The target is a proteinase inhibitor I42 chagasin domain-containing protein from Cloacibacillus, possibly one domain of it: MYRFIVALCALTLLFSAGRAQAERRHAMVMPFPVTEATDIRYLEAETFLNDDFEISLAANPSTGYTWIDYDGLPTAISFVSRTYDPPAAAMPGAEGRERLRYHANATGHNHIILKYARPWEGKPAAYAVCCVYVKLPSQL

The starting binder is a nanobody, numbered sequentially along its chain: EVQLVESGGGLVQPGRSLTLSCAASGFDENMYGYGWYRQAPGKQRELVAAIFHEVTIVADSVKGRFTISRDNAKNSIYLQMNSLRPEDTALYYCAALDYDSNPAYWGQGTQVTVSS

Co-folded model of the target and the binder:
Amino acid sequence: MYRFIVALCALTLLFSAGRAQAERRHAMVMPFPVTEATDIRYLEAETFLNDDFEISLAANPSTGYTWIDYDGLPTAISFVSRTYDPPAAAMPGAEGRERLRYHANATGHNHIILKYARPWEGKPAAYAVCCVYVKLPSQL
Amino acid sequence: EVQLVESGGGLVQPGRSLTLSCAASGFDENMYGYGWYRQAPGKQRELVAAIFHEVTIVADSVKGRFTISRDNAKNSIYLQMNSLRPEDTALYYCAALDYDSNPAYWGQGTQVTVSS
Repeated sequence: MYRFIVALCALTLLFSAGRAQAERRHAMVMPFPVTEATDIRYLEAETFLNDDFEISLAANPSTGYTWIDYDGLPTAISFVSRTYDPPAAAMPGAEGRERLRYHANATGHNHIILKYARPWEGKPAAYAVCCVYVKLPSQL
Repeated sequence: EVQLVESGGGLVQPGRSLTLSCAASGFDENMYGYGWYRQAPGKQRELVAAIFHEVTIVADSVKGRFTISRDNAKNSIYLQMNSLRPEDTALYYCAALDYDSNPAYWGQGTQVTVSS
């Protein structure tokens, strides 16, 4: 499942206007239930050199599970921060969104590979693959 | 439509190696990857390894022992299984995956039995 971002005509969003013309945002959504082992998610994304971007993934931290690196990051991508957005409605078993923020240090194609696991256990419930294409900044 | 035929299964002793092959034929423009899955008796089918373009994933339970690869010229996908253990005994399936990583096509499976 994927999402695409709006055209420049929505210029009232100033911070997104310079980015939205050439940039797509993708959110990864992991199907419920999270307890199914070995599910793999695939996402394609584009960003610009020296920009930050975010991967958004379904998560339920009450289970002890979080999205962690499968094998580390490529040198072209730096980790910036992790945040958790709880679900809008408090429902039993409701998932929120884990947002992982990265910085693009170099142009080219790169992969971010994540596993949904408890850090003290070796058996992940899911994997996520984000293929990121880092482009030169456009001039507007 | 895609057709998948697995081969290379058999009976092997613990600690030995085995290579599974999956010959893919046909075409579906929505297929982006291939996976190896396995199903042991009384258990649910589980992912063993997957390959998407130049990216590979190997399940943690077999990481360091199993490797997936693809030969585009032969349209074949391989699973190299080293240091085999009795718990690797299962029916192994090749699958073609769409861009949501859902299996859309399955092979018939090849049996791997690891026993002394």

All structures, and every rise or fall in binding, are computed predictions that no measurement has confirmed.

The first candidate combines V58F and S101Y. Binder Val58, in CDR2, hydrogen-bonds through its backbone to target Tyr70, while Ser101, in CDR3, rests on target Ile40 and bonds to its backbone. Computed binding goes down relative to the start, which remains the incumbent. No reliable pose emerges, so crowding by the new rings is only a guess.

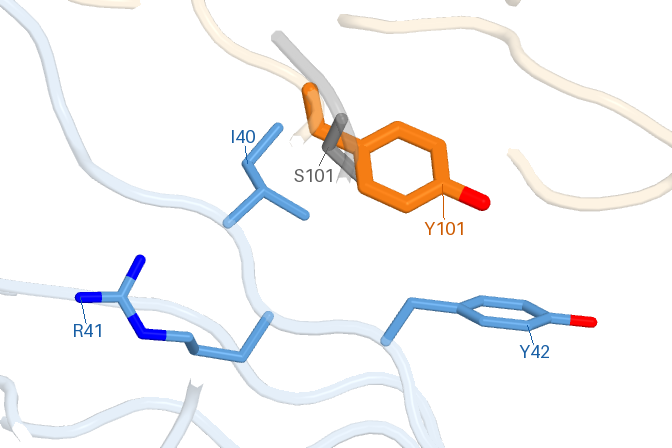
S101Y near target Ile40, Arg41 and Tyr42, with the old side chain gray, the new one orange and target residues blue. Each close-up shows one of several predicted models, with close polar atoms joined by dashes; the discussion ignores those that don't recur across predictions.

Next come I57Y and D100Y. Ile57 in CDR2 lies against target Ile113, Tyr127 and Val129, and Asp100 in CDR3 grazes target Ile40. The modelled interface deteriorates. The binder cannot be placed with confidence; tyrosine may be too bulky for the hydrophobic patch under position 57.

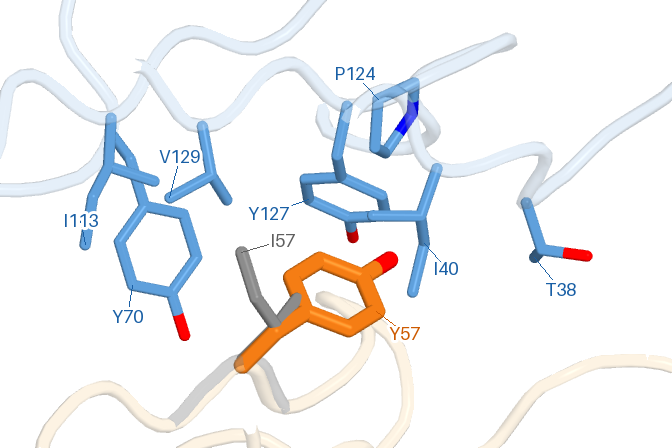
I57Y laid onto the earlier pose, near target Tyr70, Ile113, Tyr127 and Val129.

V55L and A59F both enlarge CDR2 side chains, where Val55 contacts target His111 and Ile113 and Ala59 just reaches target Tyr127. The modelled interaction gets weaker. Without a dependable pose, contacts cannot explain why.

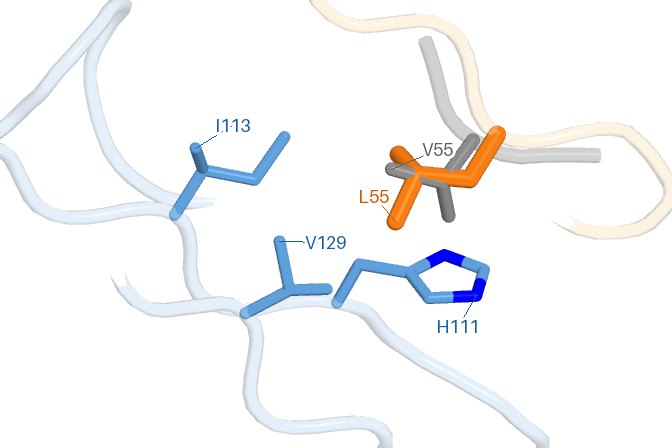
V55L laid onto the earlier pose, beside target His111, Ile113 and Val129.

Y32I replaces a CDR1 tyrosine with no lasting target contact, and I57L reshapes the side chain lying on target Ile113, Tyr127 and Val129. Computed binding goes up, and this candidate becomes the incumbent. Ile32 now meets target Tyr42, while Leu57 touches target Ile40, Tyr70 and Tyr127. The added nonpolar contact with Tyr42 plausibly helps, though neither replacement is tested alone.

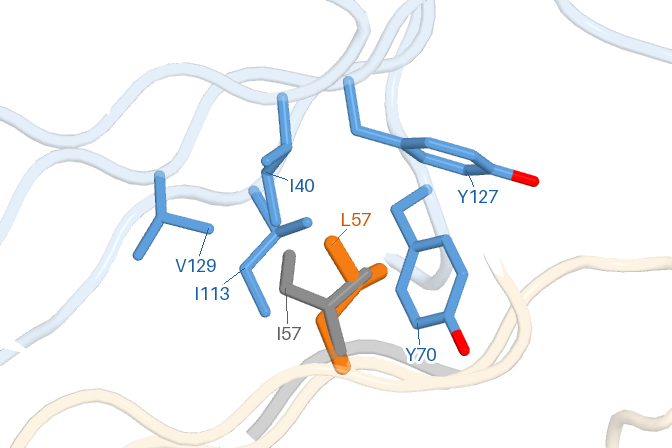
I57L near target Ile40, Tyr70 and Tyr127, with the old binder laid onto the new pose.

I32M changes that neighbor of target Tyr42 again, and D98G removes a CDR3 side chain that has no consistent partner. The modelled interface improves, and both are carried forward. In a shifted pose, Met32 stays on Tyr42 and Gly98 brushes it. Binder Leu47 and His53 gain hydrogen bonds to target Thr38 and Tyr42 respectively, and binder Phe52 reaches target Val129, although Asp60 and Ser101 lose their packing on target Pro124 and Ile40. A flexible methionine, the loss of a charge, or both may let the loops settle closer.

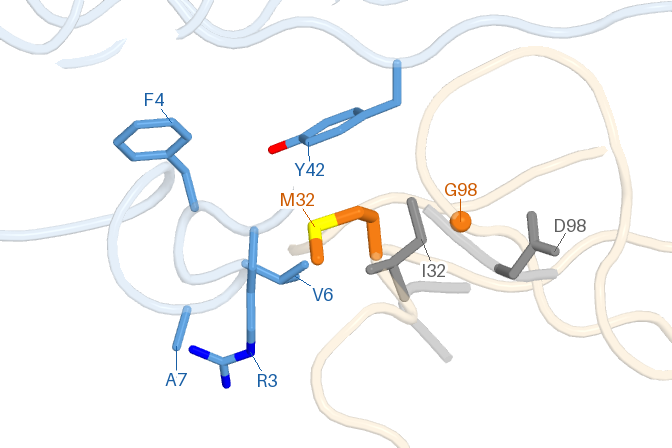
I32M and D98G, with target Tyr42 among the residues drawn.

L57I restores isoleucine where leucine now contacts target Tyr70, Ile113 and Tyr127, and N102P alters a CDR3 residue without a steady contact. The modelled interaction gets stronger, making this the incumbent. Ile57 keeps those partners and Pro102 gains none, but the pose shifts again. Binder Gly98 forms a backbone-to-backbone hydrogen bond with target Tyr42, Tyr99 bonds to target Glu44, and Gln44 bonds to the backbone of target Thr35, while the His53 bond disappears. Proline may stiffen CDR3 in a shape suited to the target strand, though Ile57 could also contribute.

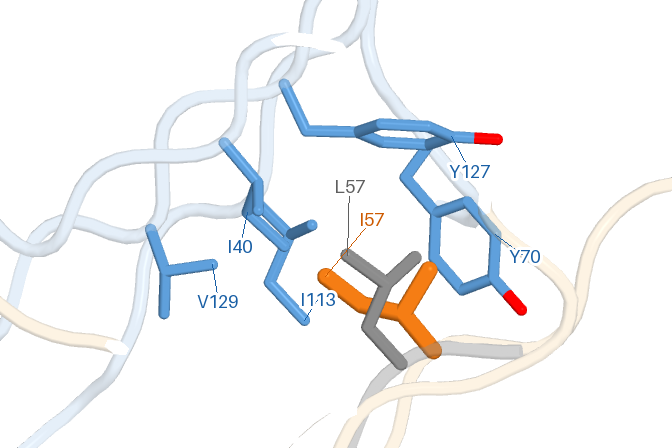
L57I among target Tyr70, Ile113 and Tyr127.

F52Q and V55L act on CDR2, where Phe52 covers target Ile40, Tyr42 and Val129 and Val55 meets target His111 and Ile113. Computed binding goes down sharply. Leu55 keeps valine's partners, but Gln52 retains only Tyr42, and CDR3 loses both the Gly98 bond and the packing of Tyr99. A polar amide is probably a poor substitute for a ring on this hydrophobic surface, although V55L also appeared in an earlier setback.

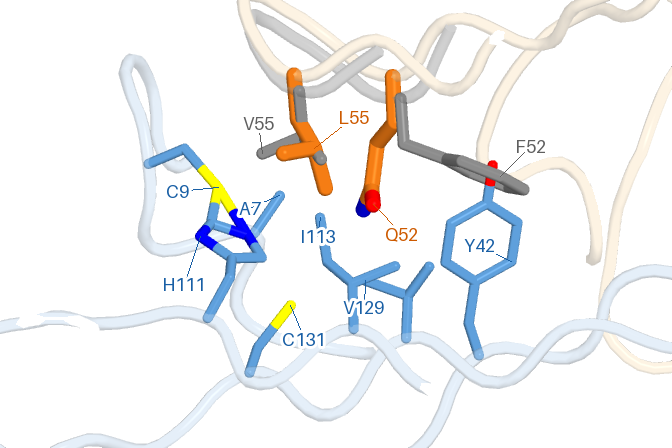
F52Q and V55L near target Tyr42, His111, Ile113 and Val129, with the old binder laid onto the new pose.

In CDR3, G98L replaces the glycine bonded to target Tyr42, and S101R replaces a serine that now bonds to target Asp39 and leans on Arg41. The modelled interface deteriorates. Leu98 holds no steady contact, Arg101 only skims Arg41, and binder Tyr99 stops packing against target Glu44. Leucine may obstruct the backbone's approach, and the two arginines may repel each other.

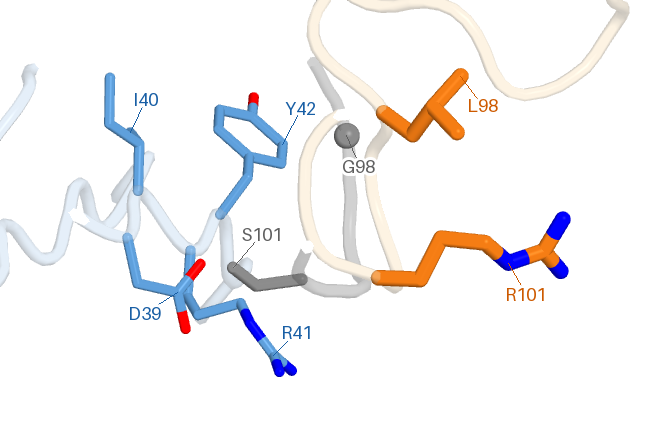
S101R and G98L along target Asp39, Ile40, Arg41 and Tyr42.

M32Y puts tyrosine back where methionine touches target Tyr42, and I57E puts a carboxylate where isoleucine meets target Tyr70, Ile113 and Tyr127. The modelled interaction gets much weaker, with no trustworthy pose. Burying a charge in that patch would be costly, and the starting Tyr32 never held the target, so either could be responsible.

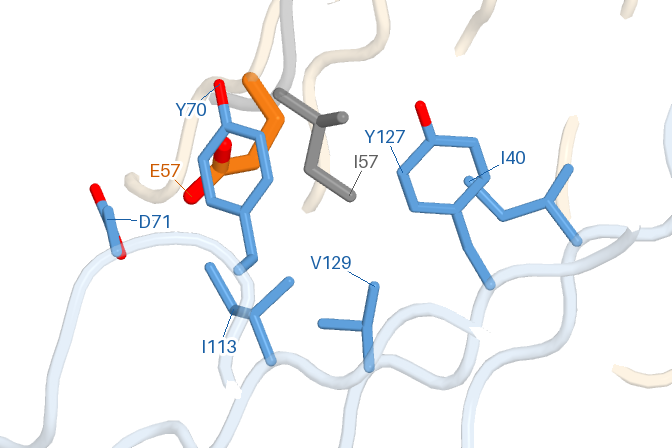
I57E laid onto the earlier pose, near target Tyr70, Asp71, Ile113 and Tyr127.

I57K brings the opposite charge to the same patch, while S101T adds a methyl group to the serine beside target Asp39 and Arg41. Computed binding is about unchanged, and the incumbent stays. The pose is different, however: Lys57 lies against target Trp120 and Thr101 bonds to the backbone of target Asp69. The tie therefore does not show that the original patch accepts lysine.

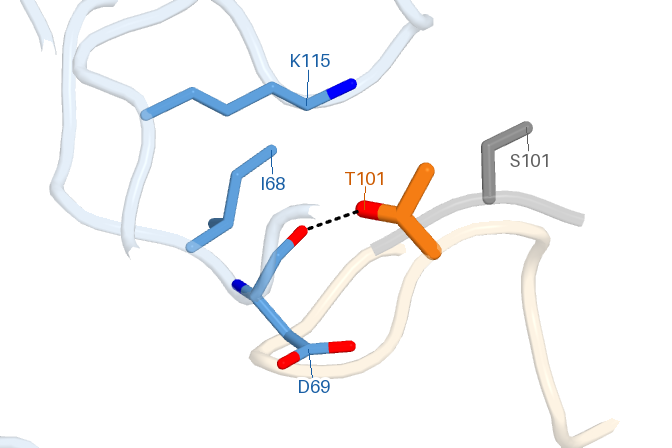
S101T near target Ile68, Asp69 and Lys115, with the old binder laid onto the new pose.

T56F and A59I enlarge peripheral CDR2 residues, with Thr56 lightly touching target Tyr70 and Ile113, and Ala59 target Tyr127. The modelled interface holds level, and neither is kept. Phe56 only grazes Ile113, as Ile59 does Tyr127, so the extra bulk seems to add little packing. Elsewhere, binder Tyr99 reaches target Arg25, while Gln44 and Lys63 let go of target Thr35 and Tyr70.

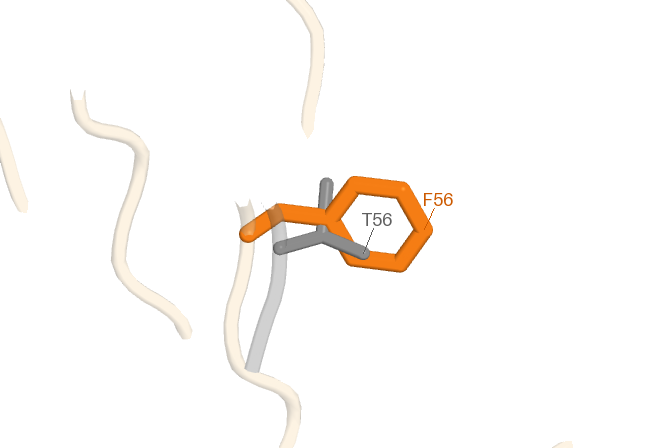
T56F, with no target residue close enough to be drawn.

Another CDR2 candidate pairs A50M with A59F, at alanines that only just reach target Ile40 and Tyr127 respectively. Computed binding goes down steeply, and the pose is uncertain. There may be too little room for one or both larger side chains.

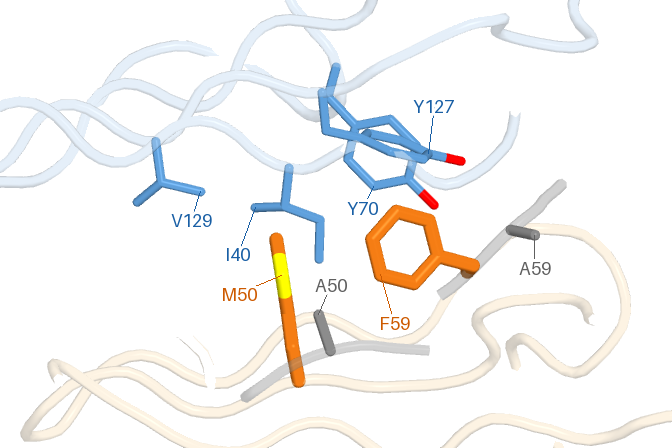
A50M and A59F with target Ile40, Tyr70, Tyr127 and Val129.

L97Y and Y99N flank binder Gly98. Leu97 sits on target Ile40, and Tyr99 lies against target Tyr42 and Glu44, hydrogen-bonding to the latter. The modelled interface deteriorates markedly. Tyr97 still meets Ile40, but Asn99 has no stable partner, probably because it is too short. Framework Tyr37 also loses its packing on target Ala37 and Thr38, and binder Gln44 its bond to target Thr35, suggesting a disturbance beyond CDR3.

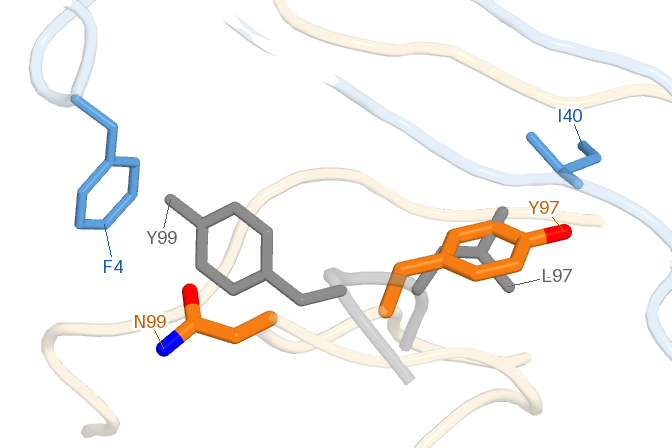
Y99N and L97Y near target Phe4 and Ile40, with the old binder laid onto the new pose.

M32I returns isoleucine to the site against target Tyr42, and A59M lengthens the alanine at the edge of target Tyr127. The modelled interaction gets far weaker. Ile32 still contacts Tyr42, Met59 skims target Tyr70 and Tyr127, and binder Lys63 trades Tyr70 for a salt bridge with target Asp71. These modest changes do not explain so large a loss.

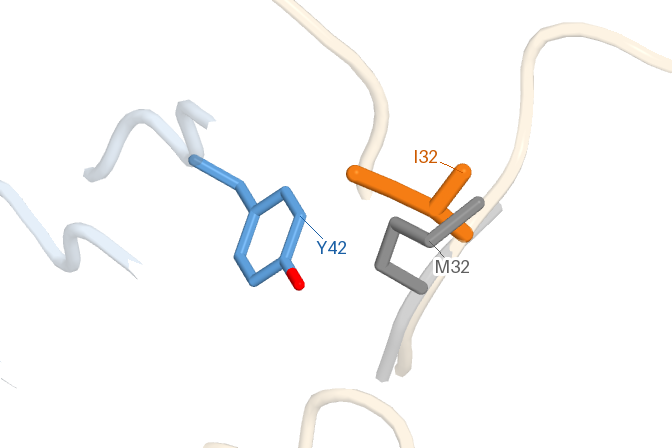
M32I beside target Tyr42.

F52M removes the ring spanning target Ile40, Tyr42 and Val129, while S101G removes the side chain engaging target Asp39 and Arg41. Computed binding goes down. Met52 misses Val129, which binder Val55 picks up, and Gly101 loses the Asp39 bond. Binder Tyr99 takes over the backbone bond to Tyr42 from Gly98 but gives up its bond to target Glu44, and the Gln44 bond also goes. Reduced hydrophobic cover and lost polar contacts may both matter.

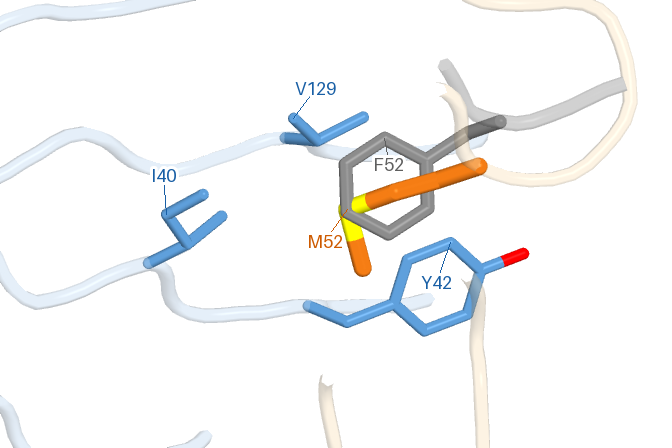
F52M with target Ile40, Tyr42 and Val129.

M32F and V58W introduce aromatic rings where Met32 touches target Tyr42 and the Val58 backbone bonds to target Tyr70. The modelled interaction gets weaker. Both contacts survive, leaving the cause unclear.

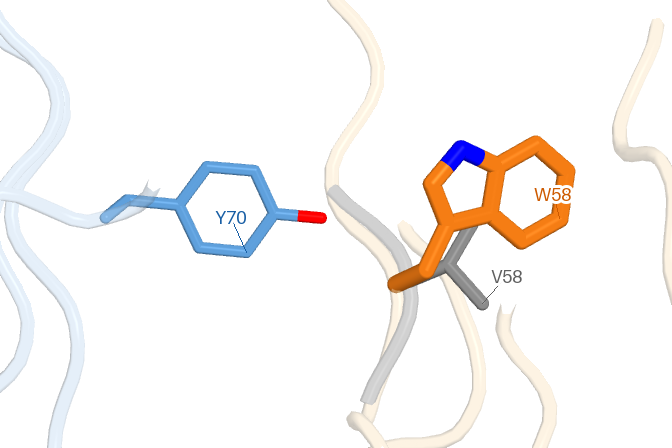
V58W beside target Tyr70.

V58P replaces the same valine bonded to target Tyr70, and A59S adds a hydroxyl near target Tyr127. Computed binding stays about the same, so the incumbent stands. Pro58 keeps the bond and Ser59 the glancing contact, while binder Ile57 gains target Val129 and Lys63 pairs with target Asp71. Since proline has no amide hydrogen, the bond presumably uses its carbonyl.

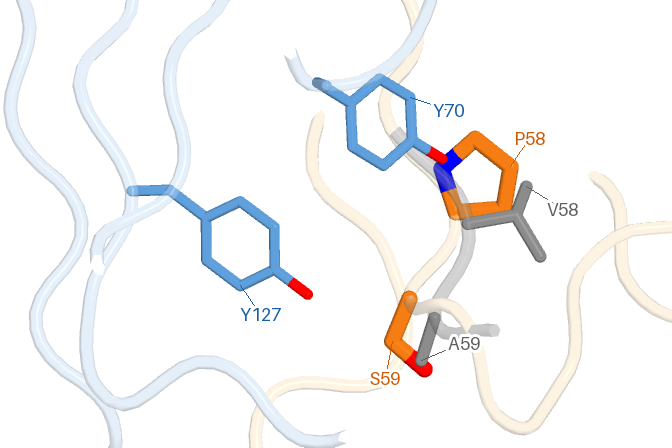
V58P and A59S near target Tyr70 and Tyr127.

The best design overall is the incumbent established by L57I and N102P. It differs from the start by Y32M, D98G and N102P, its computed binding is far stronger, and its interface is confidently predicted: EVQLVESGGGLVQPGRSLTLSCAASGFDENMMGYGWYRQAPGKQRELVAAIFHEVTIVADSVKGRFTISRDNAKNSIYLQMNSLRPEDTALYYCAALGYDSPPAYWGQGTQVTVSS

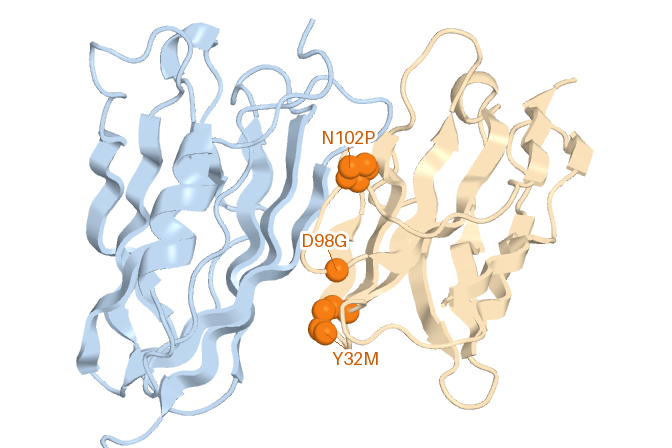
The whole final complex, with the target pale blue, the binder pale orange and side chains that differ from the start as orange spheres.

The predictions favor a binder that covers the target's hydrophobic strand surface with CDR2. That means an aromatic Phe52 over target Ile40, Tyr42 and Val129, a compact Val55 on target His111 and Ile113, and an aliphatic residue at 57 against target Tyr70, Ile113 and Tyr127. In CDR1, methionine at 32 is the favored partner for target Tyr42.

In CDR3, they favor Leu97 on target Ile40, Gly98 pairing with the backbone of target Tyr42, Tyr99 reaching target Glu44 and a small polar Ser101 at target Asp39, with Pro102 possibly shaping the loop. The framework also carries the modelled interface, though it is never varied here: binder Tyr37, Gln44, Arg45, Leu47 and Trp106 hold the target loop from Thr35 to Thr38, and binder Asp60 forms a salt bridge with target Lys115.

Because replacements come in pairs, the warnings are tentative. The predictions disfavor losing the rings at binder positions 52 and 99, placing glutamate or tyrosine at 57, adding bulk at 50, 98 or 101, and putting aromatics at 32, 58 or 59. Methionine at 59 is also suspect, whereas Phe56, Pro58 and either serine or isoleucine at 59 appear tolerated without computed gain.